The target is small ribosomal subunit protein uS17 from the Patescibacteria group.

Target sequence: MPKRVLRGVVVSTKMAKTLIVAVDVFRAHPRYRKRYVVSKRYKVHSHTDEYRVGDVVEIVESRPVSKDKHWTVRAKVGEQSSPPETNEEPTI

Starting minibinder sequence: GPATEEEKRMRRELRRNVLMILRLLREAIAAEKSPRARRMIERIFREYRRRERALARMIEEDAAQ

Computed backbone of the complex, before any changes:
Amino acid sequence: MPKRVLRGVVVSTKMAKTLIVAVDVFRAHPRYRKRYVVSKRYKVHSHTDEYRVGDVVEIVESRPVSKDKHWTVRAKVGEQSSPPETNEEPTI
Amino acid sequence: GPATEEEKRMRRELRRNVLMILRLLREAIAAEKSPRARRMIERIFREYRRRERALARMIEEDAAQ
């Protein structure tokens, strides 16, 4: 069965193996004639500690890792997805 | 048409969420040691700040109805 996949930005990494990810969904509602953003916060399990605030990530719905954690980060994507991985740009 | 009571409630809920996101980002800015990373987080903070301000205006307009 397909699991839901969302994209969002990491807004907190304070807890071990846990990210807080802000997910923005653009609503294009014909009734309201306005487009607006619905922002939700998700508590997300991370298998590693490689993610930083500002990273754009994909999260996938998973079986609960804990009582309030039903999402797992799958990949870093998007704008600040230049991997902080190493060693390149900041050495200039 | 005019905003329904459900739409007004939704806008308030959205603003609360954005305010909490802003708080987290401010904490991250204060804790971030890398100047480059801090500037990046500050850009994201400003994006959410603009959204919060837009929502605040809509909420004020809702209250005037």

All structures and binding outcomes here are computed predictions, and none is an experimental measurement.

Trial 1 makes the mutation M20R in the binder's first helix, where methionine rests against the target's R41. The variant ranks lower than the starting design, which stays in place. No reliable pose emerges for it, so its contacts are unknown. A plausible reason for the drop is that arginine puts a positive charge beside another one.

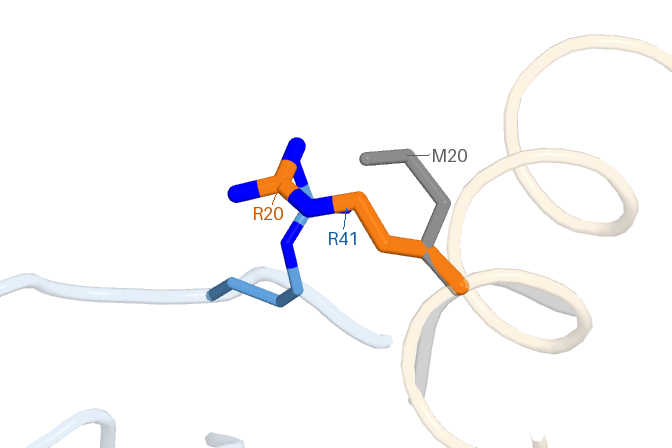
M20R overlaid on the earlier design's pose near target R41, with the old side chain gray, the new one orange and target residues blue. Throughout, dashed lines are the polar contacts of just the one model drawn; the description keeps to bonds found in a majority of the models.

Trial 2 tests L24V, one turn along the same helix, where leucine sits against the target's V11, S12 and I20. Computed binding goes down, and the leucine is kept. The variant cannot be placed with confidence. Valine is also hydrophobic but is a carbon shorter, so it may fail to reach across this patch.

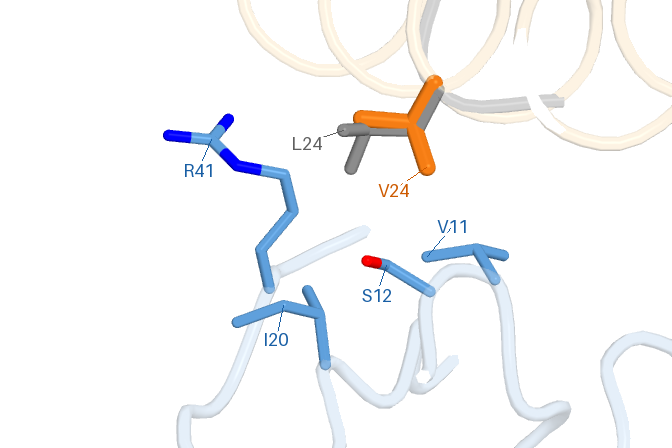
L24V overlaid on the earlier design's pose, with target V11, S12, I20 and R41.

Trial 3 introduces A37R in the second helix, where alanine has no consistent contact with the target. The variant ranks far higher and becomes the best design so far. The arginine lies against the target's R52 and hydrogen-bonds to the backbone of its V53. Binder R36 also gains a salt bridge to target E79, while binder I44 loses contact with target G54. The long side chain probably spans a gap that alanine leaves open.

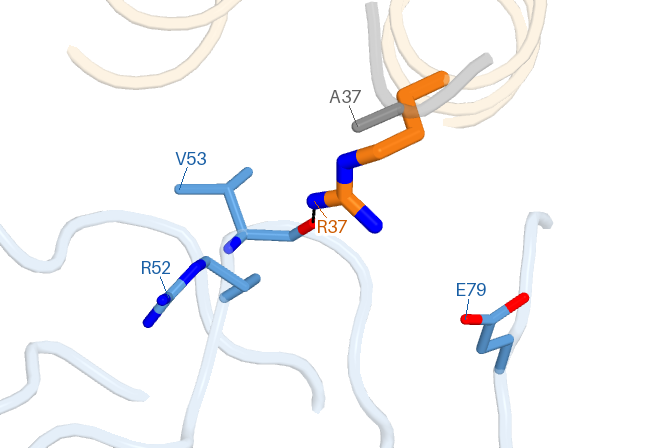
A37R with target R52, V53 and E79.

Trial 4, built on the design carrying A37R, uses R36E to reverse the charge of the residue paired with target E79. Computed binding is about the same, and the mutation is not kept. Glutamate finds no lasting partner, and binder M40, R43 and Y48 lose their contacts with target G54, S81 and P83, respectively. The salt bridge from position 36 seems to contribute little.

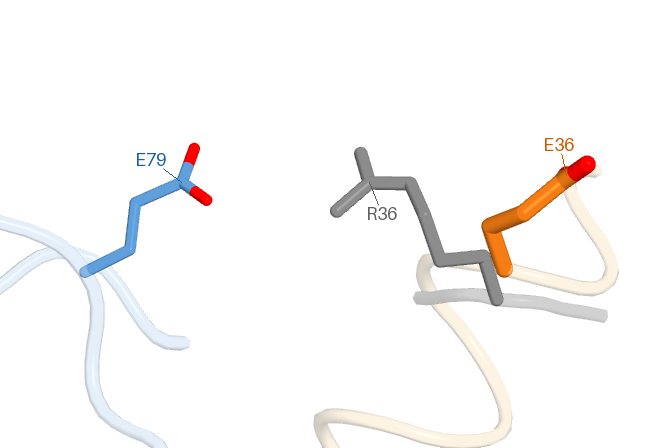
R36E with target E79.

Trial 5 places E61L near the end of the second helix, where glutamate makes no regular contact with the target. The ranking hardly moves, so E61 stays. The leucine meets target Y32 and binder R11 gains a hydrogen bond to target H29, while binder Y48 loses contact with target P83. These changes may offset one another, or each may matter little.

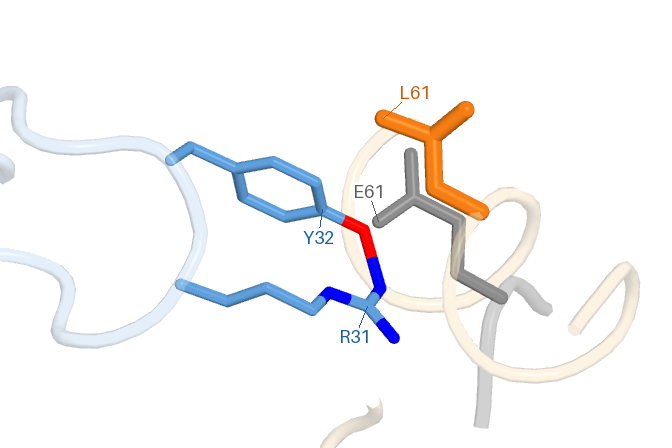
E61L with target R31 and Y32.

Trial 6 makes E27R in the first helix, replacing a glutamate that forms a salt bridge with target K14. This variant is expected to be a much weaker binder and is set aside. Its pose is uncertain, but the likely cause is that attraction to the lysine turns into repulsion. Compare R36E: two reversals of a salt-bridging charge can have very different costs.

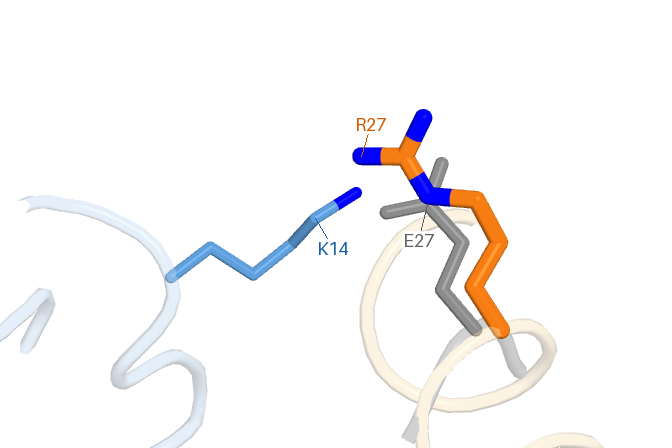
E27R overlaid on the earlier design's pose, with target K14.

Trial 7 returns to the methionine lying against target R41, this time with M20W. The mutation is expected to hurt, and M20 remains. Tryptophan still touches R41, but binder R43 and Y48 come away from target S81 and P83. Since arginine also ranks lower here, the site may prefer a side chain that is both uncharged and flexible.

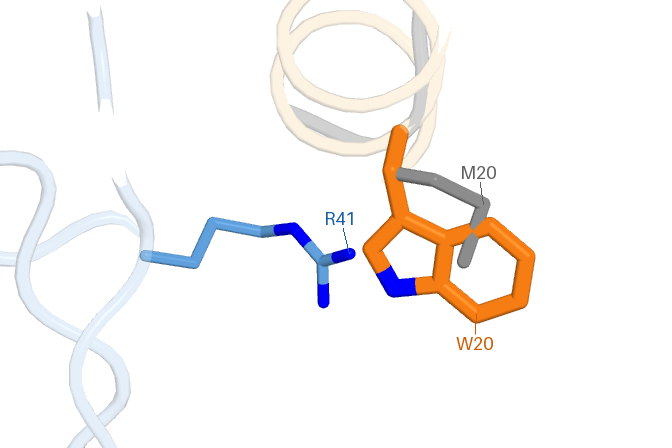
M20W with target R41.

Trial 8 tries A28F, enlarging a first-helix alanine that sits against target V53. Computed binding goes down sharply, and the variant is dropped. The ring reaches the target's S12, T13 and K14 as well as V53. Binder I21 and R51 gain packing against target V11 and D24, respectively, but binder L24 loses V11. Despite the added contacts, the ring probably crowds a place where the helix needs to lie close.

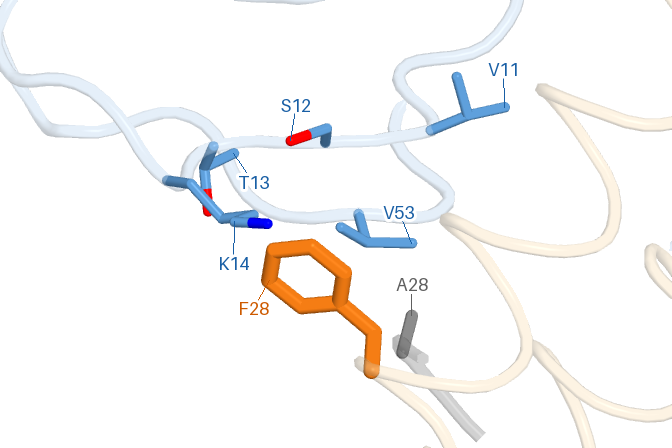
A28F with target V11, S12, T13, K14 and V53.

Trial 9 tests R37L, replacing the arginine that lies against target R52 and bonds to the backbone of V53. The variant ranks far lower, so arginine is retained. There is no dependable pose to inspect. Leucine is shorter and its side chain cannot form hydrogen bonds, which suggests that hydrophobic bulk cannot stand in for reach and a polar tip.

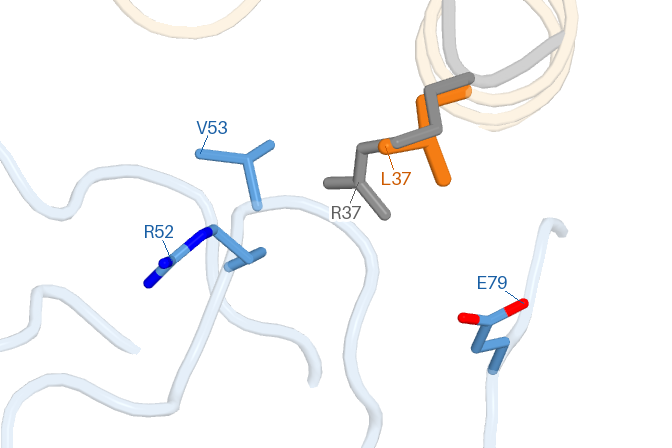
R37L overlaid on the earlier design's pose, with target R52, V53 and E79.

Trial 10 makes L19R at a first-helix position with no stable target contact. Computed binding is essentially unchanged, and the mutation is left out. Arginine does not engage the target either, which probably explains the tolerance. Binder R36 loses its salt bridge to target E79, and binder M40 and R43 lose contact with target G54 and S81, again at no evident cost.

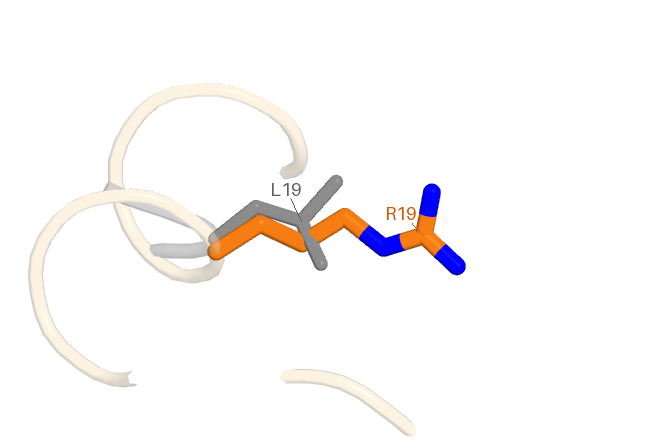
L19R, with no target residue near enough to be drawn.

Trial 11 uses L14V to shorten a first-helix leucine that touches target V38. The variant ranks about level with the best design so far, which keeps L14. Valine preserves the V38 contact, so a smaller hydrophobic residue appears sufficient. The same substitution ranks lower at position 24, showing how much its effect depends on the surroundings.

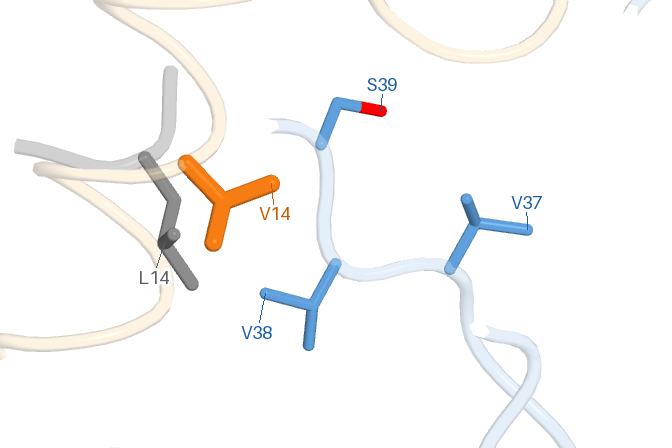
L14V with target V37, V38 and S39.

Trial 12 brings E47F into the second helix, where glutamate only grazes target S82. Computed binding goes up, and the best design so far now carries A37R and E47F. Phenylalanine lies against the target's P83 and P84. Binder N17 gains a hydrogen bond to the backbone of target S39, binder R51 also bonds to S39, and binder M40 loses target G54. Aromatic rings pack well against proline, which likely accounts for at least part of the gain.

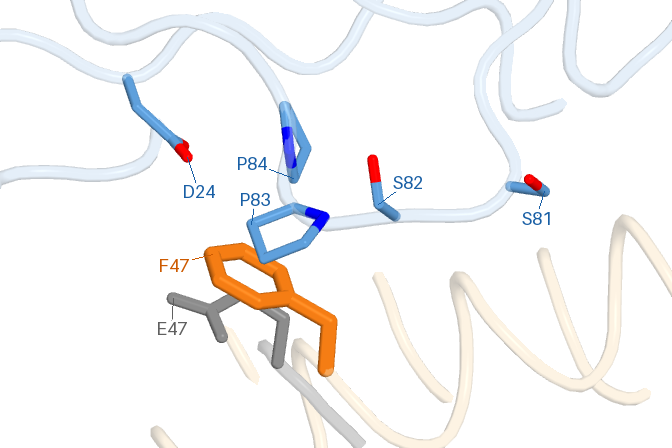
E47F with target D24, S81, S82, P83 and P84.

Trial 13 applies R36T to this new design, replacing the arginine that pairs with target E79. The mutation is expected to make little difference and is not adopted. Threonine has no persistent target contact. Together with R36E, this suggests that the salt bridge is dispensable, perhaps because water satisfies the two charges about as well.

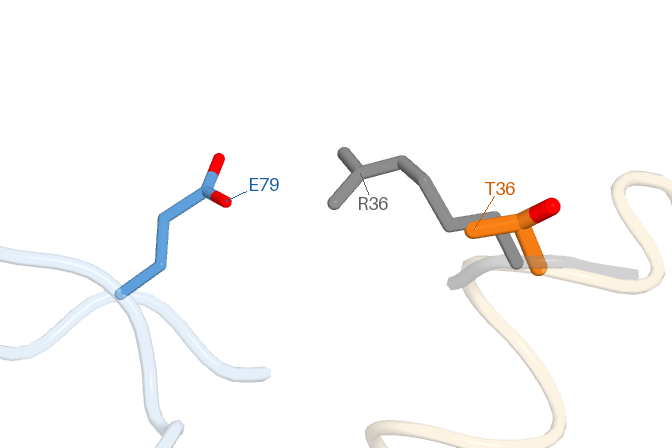
R36T with target E79.

Trial 14 makes Y48A in the second helix, removing a tyrosine that both rests on target D24 and hydrogen-bonds to it. The result is expected to be a weaker binder, so Y48 stays. Alanine makes no sustained contact and the binder shifts, bringing its I21 against target S39, its M40 against target G54 and its R43 into a hydrogen bond with the backbone of target S81. The tyrosine probably helps hold the binder in position.

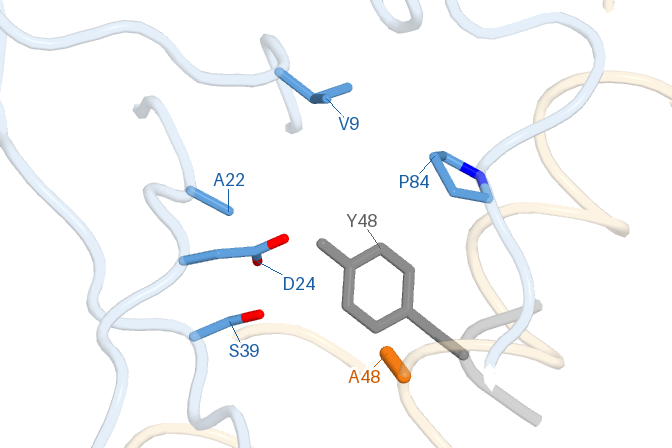
Y48A with target V9, A22, D24, S39 and P84.

Trial 15 tests V18D in the first helix, where valine just brushes target S39. The ranking is much the same, and valine is kept. Aspartate finds no steady partner, but binder N17 trades its bond to the target's S39 backbone for other hydrogen bonds to S39 and R41 and contact with K40. Binder L14 loses target V38, and binder Y48 loses its hydrogen bond to target D24. Gains and losses may roughly cancel.

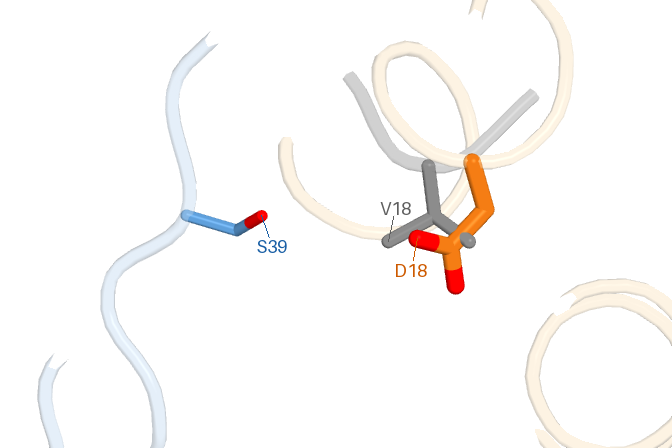
V18D with target S39.

Trial 16 makes L24I, exchanging the leucine on target V11, S12 and I20 for its isomer. Computed binding goes down steeply, and leucine remains. Isoleucine keeps V11 and I20 but touches target R41 in place of S12. Binder I21 gains contact with target S39, and the backbones of binder I44 and target S81 form a hydrogen bond. Both isoleucine and valine branch next to the backbone, so this site likely depends on leucine's shape, although the contacts do not explain why isoleucine costs so much.

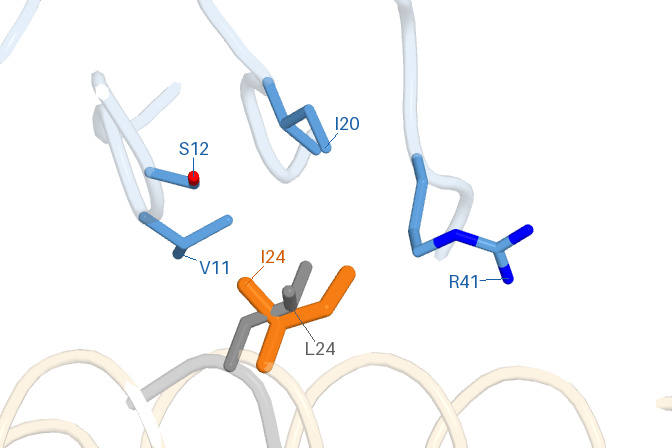
L24I with target V11, S12, I20 and R41.

Trial 17 introduces M10V early in the first helix, where methionine leans on target Y36. Computed binding holds about steady, and the mutation is not carried forward. Valine still reaches Y36, and binder M40 picks up contact with target G54. As at position 14, a smaller hydrophobic side chain seems adequate.

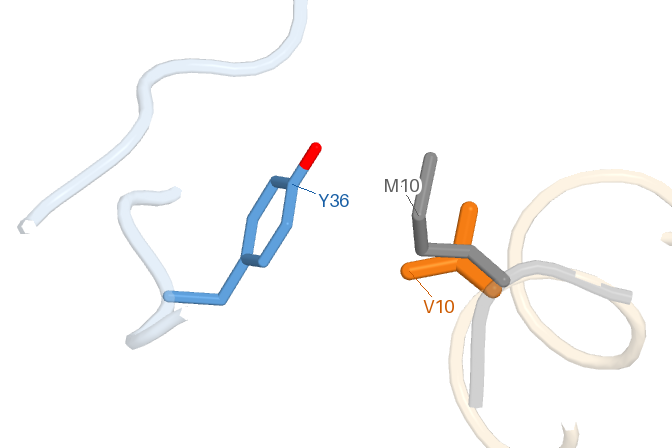
M10V with target Y36.

Trial 18 makes N17E in the first helix, where asparagine hydrogen-bonds to the backbone of target S39. The mutation is expected to help, and it joins A37R and E47F in the best design so far. Glutamate lies against the target's K40 and R41, forming both a hydrogen bond to the R41 backbone and a salt bridge to its side chain. Binder M40 also gains contact with target G54. Extra length and a negative charge probably suit this basic stretch of strand.

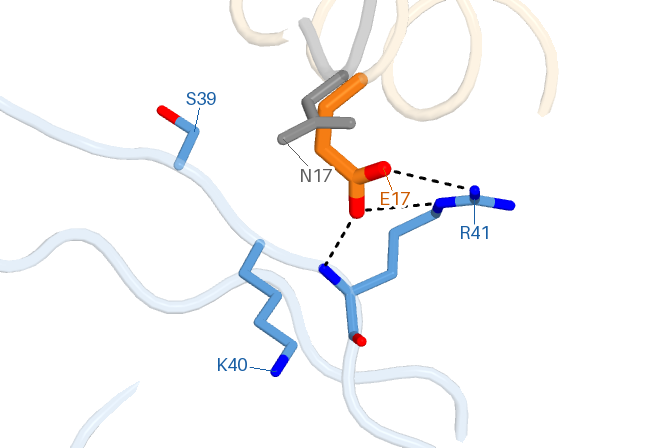
N17E with target S39, K40 and R41.

Trial 19 tests R37Q. In the best design so far, this arginine touches target R52, bonds to the V53 backbone and forms salt bridges with target D55 and E79. The variant ranks about the same, and R37 is kept. Glutamine gives up the salt bridges but preserves the R52 contact and the backbone bond. Set beside alanine and leucine, this suggests that a long side chain able to donate a hydrogen bond matters more than charge.

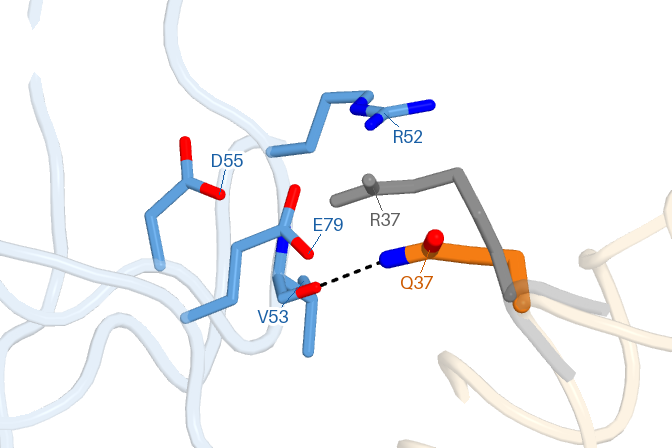
R37Q with target R52, V53, D55 and E79.

The best design overall carries A37R, E47F and N17E. It ranks far higher than the starting design, and its interface is predicted with confidence.

Final sequence: GPATEEEKRMRRELRREVLMILRLLREAIAAEKSPRRRRMIERIFRFYRRRERALARMIEEDAAQ

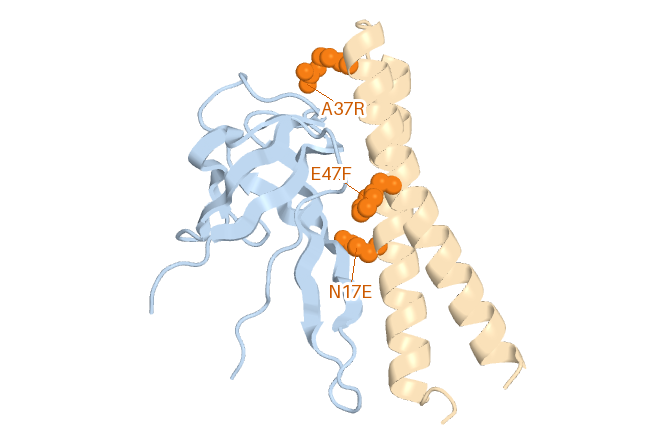
The final complex, with the target pale blue, the binder pale orange and the side chains from N17E, A37R and E47F as orange spheres.

Against this target, the predictions favor a closely fitted hydrophobic center with well-placed polar groups around it. On the binder's first helix, that means leucine at 24 against target V11, S12 and I20, a small residue at 28 against target V53, and methionine at 20 against target R41. Glutamates are favored at 17 and 27, facing target R41 and K14. Binder I21 and L25 add hydrophobic contacts, though no trial tests them.

On the second helix, the predictions favor a long hydrogen-bond donor at 37, either arginine or glutamine, to reach target R52 and the V53 backbone. They also favor phenylalanine at 47 against target P83 and tyrosine at 48 against target D24. Binder positions 10, 14, 18, 19, 36 and 61 tolerate the substitutions tried, with no clear gain.

The changes that the predictions argue against are valine or isoleucine at 24, a bulky ring at 20 or 28, and positive charge at 20 or 27, next to the target's basic residues. They also disfavor alanine or leucine at 37 and alanine at 48, where the preferred side chains both pack against the target and hydrogen-bond to it.